Interviewer: A phenylalanine juts from a strand of our target, a DUF402 domain-containing protein from Gammaproteobacteria.
The target's sequence is: METPSGPEIRANGELAWTQWQFIRMYFSASHHVNLLEVSDRQGKPVEVYANVASPTWSGRGMLRYTDYELDVLDVFAEADRPSVIHVDEFEDAIRDYGYSDELVTTCNAASRAVMAFVSG
The starting 76-residue minibinder is: RLRFIYISDGKAYLPGSPVLEAIYRSKSDYLTVSVAIYDDDEDEEELEEEFEEFLEEYSDKEEGFESLQDFLDENL

In silico complex, binder last:
């Protein structure tokens, strides 16, 4: 497989990492973004994966958020980066869960902001 | 889809991940979790030392995500 560290890297979001990696996670309390920065064992960043999601609530021993099925992926070793992914899943979720026009606009704005951030 | 990460005593617990350790930190506008993921065959003591070095690089500075937070505040 062409992705780093073999096929488990693409285990559809839950177990994408199969090697000795360090991950820093960011959970916004106000914006529709949470983001994972994946590093190798030397601490060198190799990938960014951002979820378009509700702002993260924290309390009583947990973090909680709703994943809206839209994501931004940036694999540093690849030429076609960054990219917005899972657009089909996002479109299905809009239909199936009835996302308001305001939420859709917010989600698309969040994905564009993350795309701009990782590109700059 | 609703997601949860469980926090106890400064540590995070992520379902379904082979996580050596996850360190949770709260700031006013965002939260961070730092995670080491390993295979069961890994030398755990060596990985712990490498993870501690990784955490020191970022935890002392707290600057890894301040620029992201500032960017989102300005653009969203």
């Amino acid at each position: 497989m062409e992705t780093p560290s073999g096929p488990e890297i693409r285990a559809n979001g839950e177990l994408a990492w199969t090697q000795w990696q360090f991950i820093r996670m960011y959970f916004s309390a106000s914006h529709h973004v949470n983001l994972l920065e994946v590093s190798d064992r030397q601490g060198k960043p190799v990938e960014v994966y951002a979820n378009v999601a509700s702002p993260t609530w924290s309390g009583r021993g947990m973090l909680r958020y709703t994943d809206y099925e839209l994501d931004v992926l940036d694999v540093f070793a690849e030429a076609d980066r960054p990219s917005v992914i899972h657009v089909d899943e996002f479109e299905d979720a809009i239909r199936d869960y009835g996302y308001s026009d305001e939420l859709v606009t917010t989600c698309n704005a969040a994905s564009r902001a993350v795309m701009a951030f990782v590109s700059g | 889809r609703l997601r949860f990460i469980y926090i106890s005593d400064g540590k995070a617990y992520l379902p379904g991940s082979p996580v050596l350790e996850a360190i949770y930190r709260s700031k006013s506008d965002y939260l961070t979790v730092s995670v080491a993921i390993y295979d069961d065959d890994e030398d755990e003591e060596e990985l712990e030392e490498e993870f501690e070095e990784f955490l020191e690089e970022y935890s002392d500075k707290e600057e890894g995500f301040e620029s992201l937070q500032d960017f989102l505040d300005e653009n969203l």
How do they meet?

Designer: That phenylalanine, the target's Phe22, lies against the binder's first helix. The binder's first and fourth strands pair with target strands, and its second helix covers the target's Tyr26 and Phe117. Every structure and change in binding here is computed, not measured.

Interviewer: What happens to the binder with leucine in place of Phe65 and valine in place of Ser67?

Designer: Predicted binding is weaker. The loop's Phe65 spans the target's Arg24, Met25, Tyr26 and Leu35, whereas leucine reaches only Tyr26, so lost coverage is a likely cause. Binder position 67, in the second helix, only grazes the target either way.

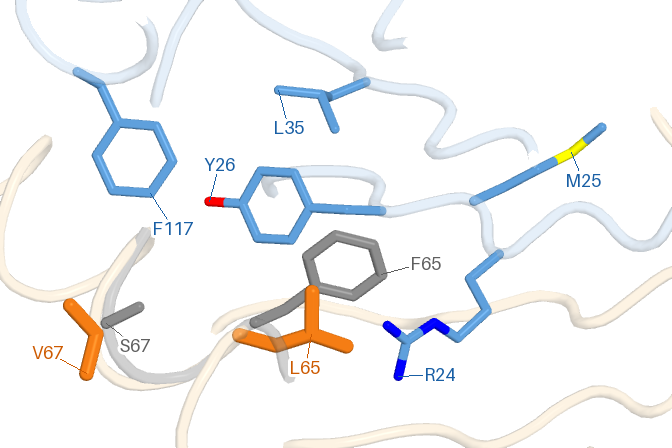
Leucine in place of Phe65 and valine in place of Ser67 near target Tyr26 and Phe117, with old side chains gray, new ones orange and target residues blue. These views use one predicted model apiece and draw its polar contacts as dashes; the text follows the consensus of the predictions, so the two can differ.

Interviewer: And tyrosine in place of Ala36, with leucine in place of Phe51?

Designer: Predicted affinity is far lower, and no reliable complex emerges. Both original residues, from the fourth strand and first helix, touch the target's Phe22. Tyrosine may crowd it, or leucine may leave a gap.

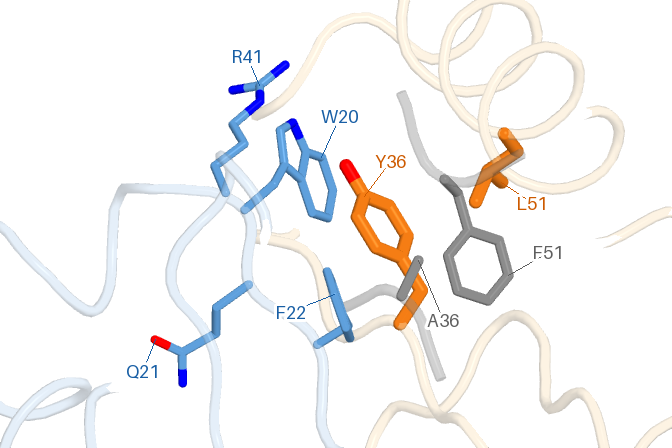
Tyrosine in place of Ala36 and leucine in place of Phe51, beside target Phe22.

Interviewer: What about glycine in place of Arg1, leucine in place of Ala36 and tyrosine in place of Phe54?

Designer: That variant has weaker predicted binding. Glycine keeps the backbone bond to the target's Asp67, and the first-helix tyrosine loses the target's Arg24. Leucine adds the target's Gln21, but the binder's Leu47 leaves Phe22, perhaps displaced by the extra bulk.

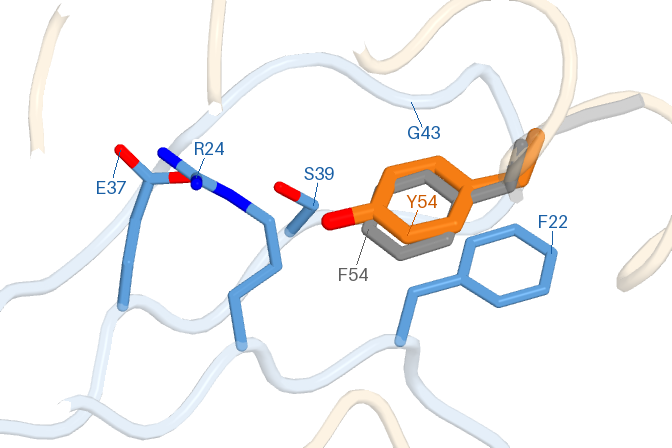
Tyrosine in place of Phe54, near target Phe22, Arg24 and Gly43.

Interviewer: Suppose the first strand takes tyrosine in place of Arg1, methionine in place of Ile5 and glutamine in place of Tyr6.

Designer: Predicted affinity is about the same. Tyrosine gains the target's Glu69 and Tyr97, methionine adds its Met25, and glutamine stays marginal. The backbone pairing survives, and may matter more than those additions.

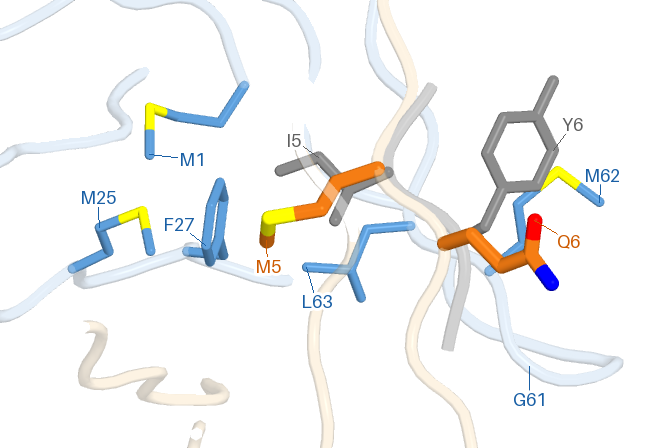
Methionine in place of Ile5 and glutamine in place of Tyr6, near target Met25, Phe27 and Met62.

Interviewer: How about isoleucine in place of Thr32, with tyrosine in place of Phe54?

Designer: Predicted binding is stronger, making this the best design so far. Isoleucine, on the fourth strand, only brushes the target's Arg24 and Met25. Tyrosine keeps the target's Phe22 and Gly43 but loses Arg24. These contacts don't explain the gain, and the same tyrosine appears in an earlier, losing variant.

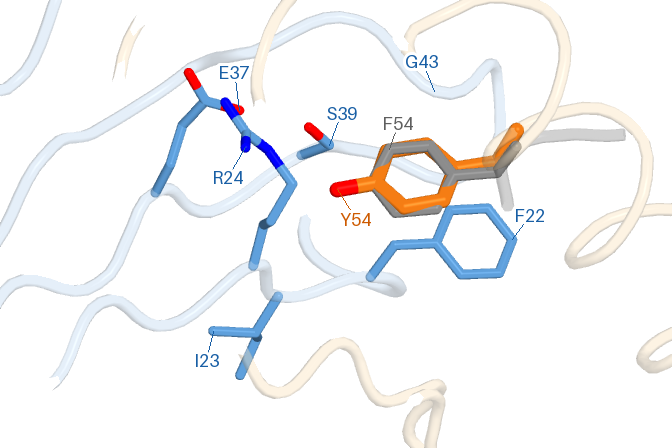
Tyrosine in place of Phe54, with target Phe22, Arg24, Glu37 and Gly43.

Interviewer: Building on that, leucine in place of Arg1 and proline in place of Ser17?

Designer: Predicted affinity is lower. Leucine cannot make the salt bridge Arg1 now has with the target's Glu69. The loop proline meets the target's Trp17, but the binder's Val35 loses side-chain contact with the target strand. Either loss could contribute.

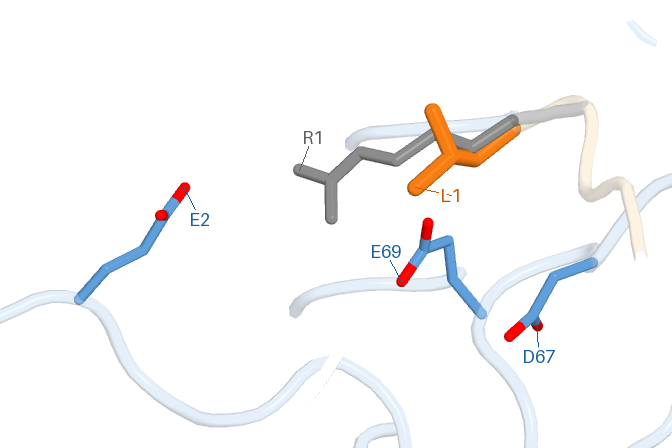
Leucine in place of Arg1, near target Asp67 and Glu69.

Interviewer: Take valine in place of Ile37, methionine in place of Leu47 and glutamine in place of Leu68.

Designer: Predicted binding is much weaker, and the binder shifts position. The loop valine holds less of the target's Gln21, and methionine leaves the target's Phe22 for Trp20. In the second helix, glutamine gives up the target's Tyr26, Leu35 and Phe117, a greasy patch probably ill suited to an amide.

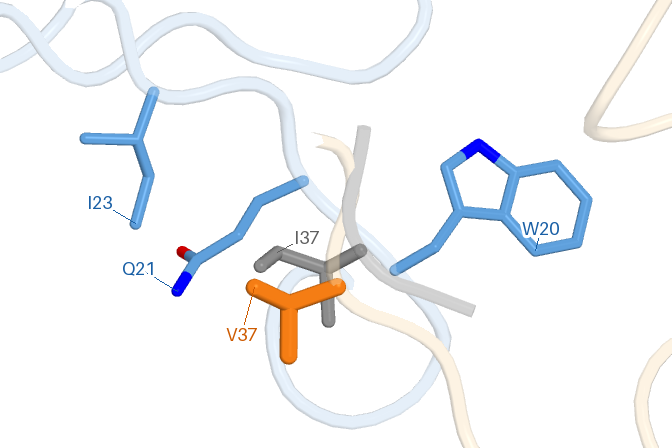
Valine in place of Ile37, beside target Gln21 and Ile23.

Interviewer: What comes of alanine in place of Ile32, tyrosine in place of Phe51 and tyrosine in place of Phe71?

Designer: Lower predicted affinity. Alanine remains peripheral, and the binder's Tyr51 still meets the target's Phe22. Its Tyr71, in the second helix, keeps the target's Ala113 and Phe117 but loses Ala116. Hydroxyls may be unwelcome on these nonpolar surfaces.

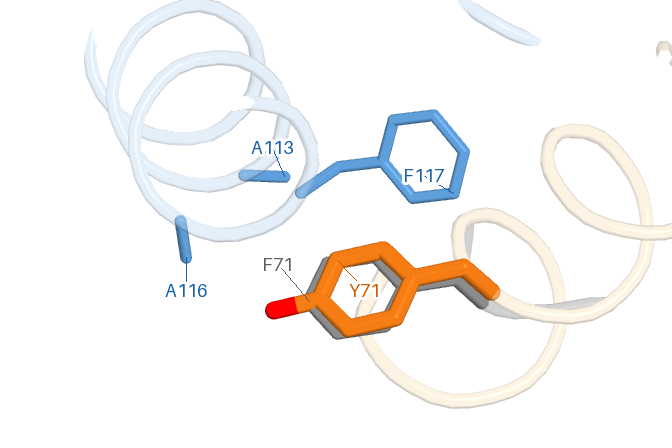
Tyrosine in place of Phe71, against target Ala113, Ala116 and Phe117.

Interviewer: In the first helix, alanine in place of Glu50 and aspartate in place of Lys61?

Designer: Here predicted binding is weaker. Alanine trades a salt bridge with the target's Arg41 for contact with its Phe22, and aspartate loses a backbone hydrogen bond to the target's Arg24. The two effects can't be separated.

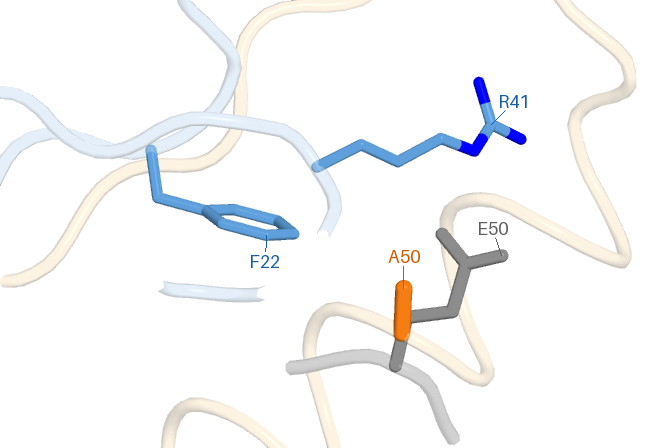
Alanine in place of Glu50, near target Phe22 and Arg41.

Interviewer: And alanine in place of Asp29, with glutamine in place of Leu47?

Designer: Predicted affinity is much lower. The loop alanine loses the backbone bond to the target's Ala29. Glutamine, like methionine before it, abandons the target's Gln21 and Phe22 for Trp20, suggesting that leucine's branched, nonpolar shape fits better there.

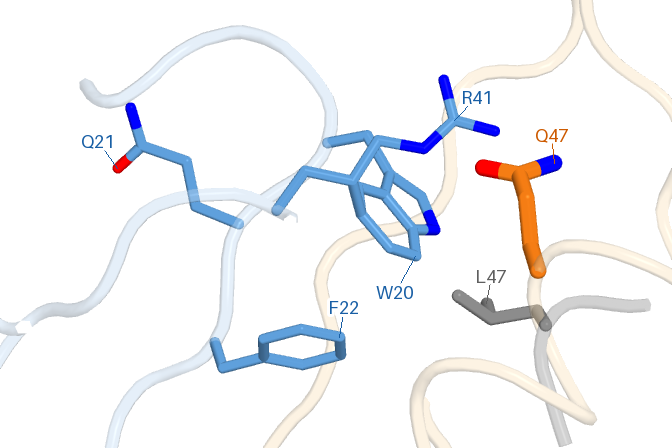
Glutamine in place of Leu47, near target Trp20, Gln21 and Phe22.

Interviewer: What of isoleucine in place of Leu14 and tyrosine in place of Leu72?

Designer: Predicted binding is weaker. The loop isoleucine hardly reaches the target. Tyrosine, in the second helix, adds hydrogen bonds to the backbone of the target's Tyr26 and Val33, but the binder's Val35 and Phe65 lose the target's Met25. Accommodating the ring may cost more than it earns.

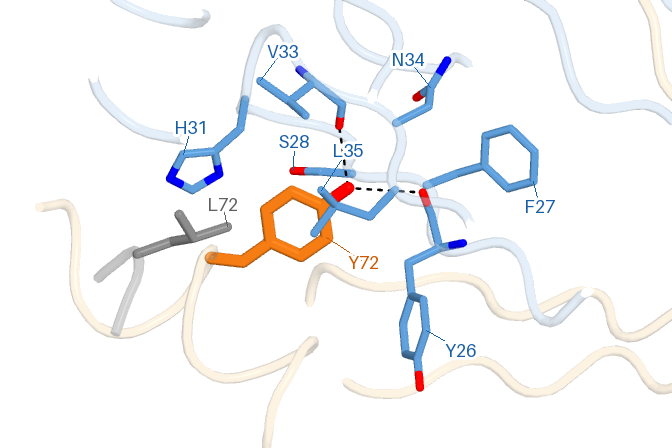
Tyrosine in place of Leu72 near target Tyr26, His31 and Val33, with the old binder laid onto the new pose.

Interviewer: Asparagine in place of Tyr6 and leucine in place of Glu42?

Designer: The pair gives lower predicted affinity. Asparagine settles against the target's Met62, but the loop leucine forfeits the salt bridge to the target's Arg41. That uncharged replacement is a plausible culprit.

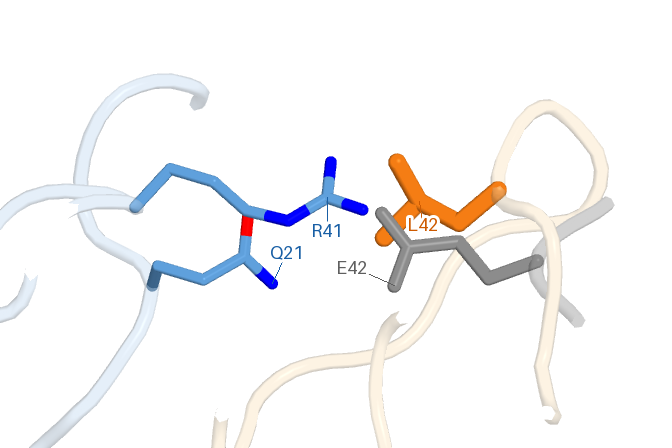
Leucine in place of Glu42, near target Gln21 and Arg41.

Interviewer: Consider threonine in place of Gly16, glutamate in place of Ile32 and aspartate in place of Glu42.

Designer: Predicted binding is far weaker, with no dependable placement of the binder. Its Gly16 has no lasting target contact, but may give its loop needed flexibility. Glutamate could unsettle the fourth strand, and the shorter aspartate might miss the target's Arg41.

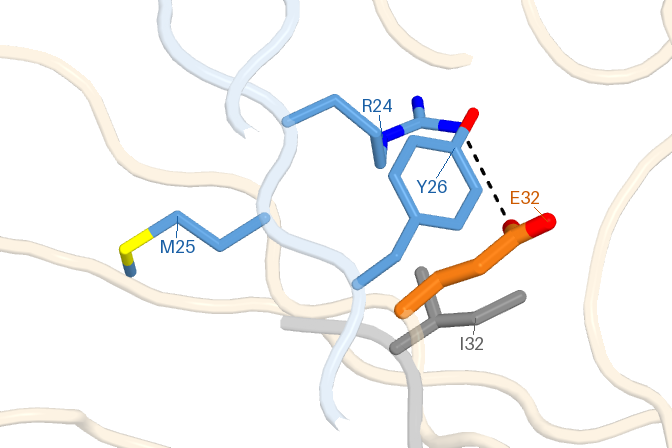
Glutamate in place of Ile32, near target Arg24, Met25 and Tyr26.

Interviewer: What about valine in place of Ser28, tyrosine in place of Asp29 and valine in place of Ile37?

Designer: Predicted affinity is far lower, and the complex is too uncertain to read. In the binder's loops, Ser28 makes no regular target contact, Asp29 bonds to the target's Ala29, and Ile37 holds its Gln21 and Ile23. Valine at 37 accompanies another large loss, though never alone.

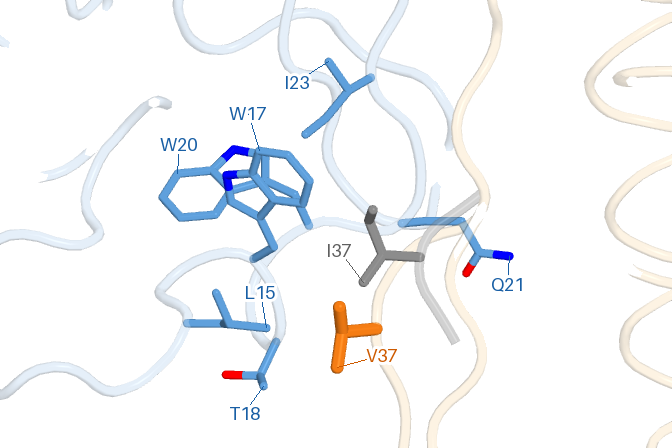
Valine in place of Ile37, near target Trp17, Gln21 and Ile23.

Interviewer: And phenylalanine in place of Tyr30, with arginine in place of Glu50?

Designer: Predicted binding is essentially unchanged. The fourth-strand ring still rests on the target's Tyr26 without its hydroxyl. Arginine brings like charge near the target's Arg41, yet hydrogen-bonds to its backbone and to Gln21, perhaps compensating. That salt bridge appears replaceable.

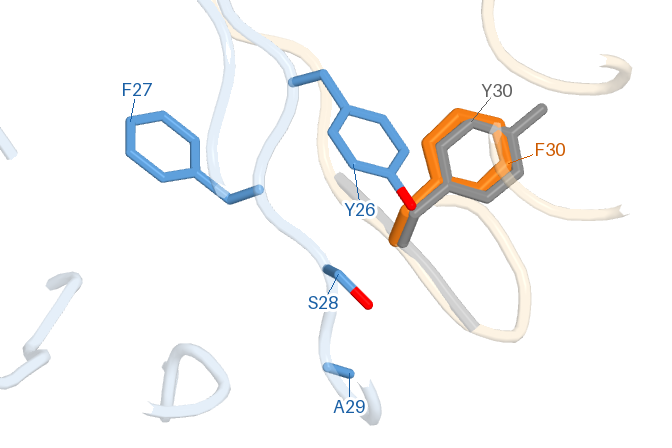
Phenylalanine in place of Tyr30, beside target Tyr26.

Interviewer: How does leucine in place of Ile7 fare with lysine in place of Tyr58?

Designer: Predicted affinity is higher, so this becomes the best design so far. Leucine broadens the first strand's contact from the target's Leu63 to Gly61 and Met62. Lysine, in the first helix, swaps the target's Gly43 for a salt bridge with Glu37, despite nearing the positive Arg24. Either substitution could help.

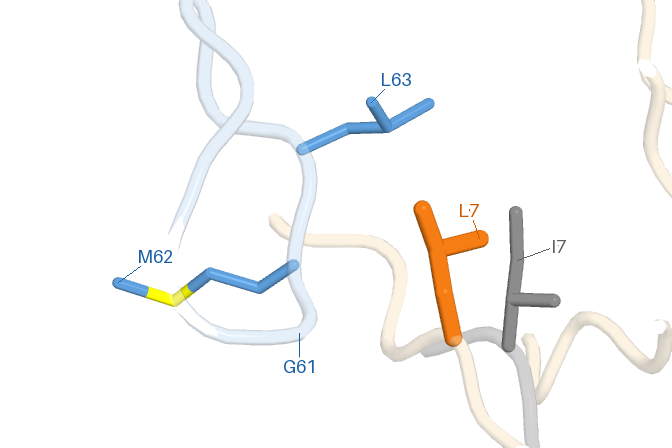
Leucine in place of Ile7, against target Gly61, Met62 and Leu63.

Interviewer: From there, lysine in place of Ser17, threonine in place of Leu31 and isoleucine in place of Val33?

Designer: Predicted binding is stronger, and all three are carried forward. The loop lysine lies against the target's Trp17, a ring that can suit its long, positive side chain. Threonine and isoleucine keep the fourth strand's pairing and its contacts with the target's Met25, Phe27 and Leu63. Both favor strands, though individual credit is uncertain.

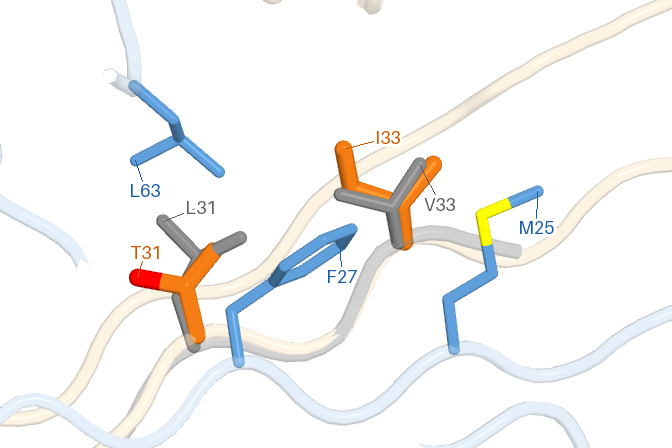
Isoleucine in place of Val33 and threonine in place of Leu31, near target Met25, Phe27 and Leu63.

Interviewer: And arginine in place of Ile5, methionine in place of Lys17 and asparagine in place of Ile37?

Designer: Predicted affinity is lower. Methionine adds the target's Trp20, and asparagine bonds to the backbone of its Trp17 and Trp20. But arginine loses the target's Phe27 and the backbone pairing with Leu63. Methionine at position 5 preserves both, so charge may be the problem.

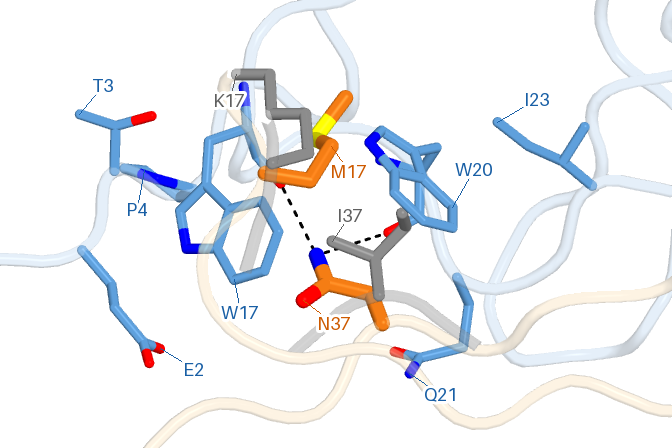
Asparagine in place of Ile37 and methionine in place of Lys17, near target Trp17, Trp20 and Gln21.

Interviewer: Which design is best overall?

Designer: The one carrying Leu7, Lys17, Thr31, Ile32, Ile33, Tyr54 and Lys58. Its modelled interface is confident, and its predicted binding is far stronger than at the start.
Its sequence is: RLRFIYLSDGKAYLPGKPVLEAIYRSKSDYTIISVAIYDDDEDEEELEEEFEEYLEEKSDKEEGFESLQDFLDENL

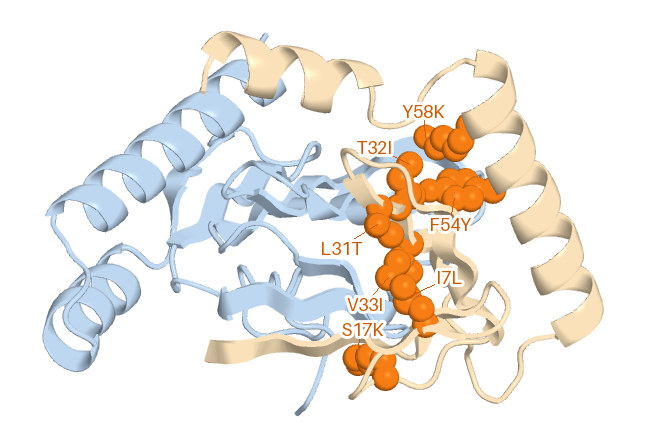
The final complex, with the target pale blue, the binder pale orange and side chains that differ from the start as orange spheres.

Interviewer: What does this target want from a binder?

Designer: The predictions favor backbone pairing along both target strands, with nonpolar binder residues at 5, 7 and 33 covering the target's Met25, Phe27 and Leu63. Around the target's Phe22, they favor the binder's small Ala36, Leu47, Phe51 and a ring at 54, with Ile37 nearby. The binder's Phe65, Leu68, Phe71 and Leu72 suit the hydrophobic surface from the target's Tyr26 to Phe117. At the edges, binder Glu42, Lys58 and Lys17 complement target Arg41, Glu37 and Trp17, respectively.

Since the substitutions come in groups, the cautions are tentative. The predictions disfavor bulk at binder position 36, polar residues at 5, 47 and 68, shortening Ile37, replacing Asp29 or Glu42, and adding hydrogen bonds at the expense of existing packing.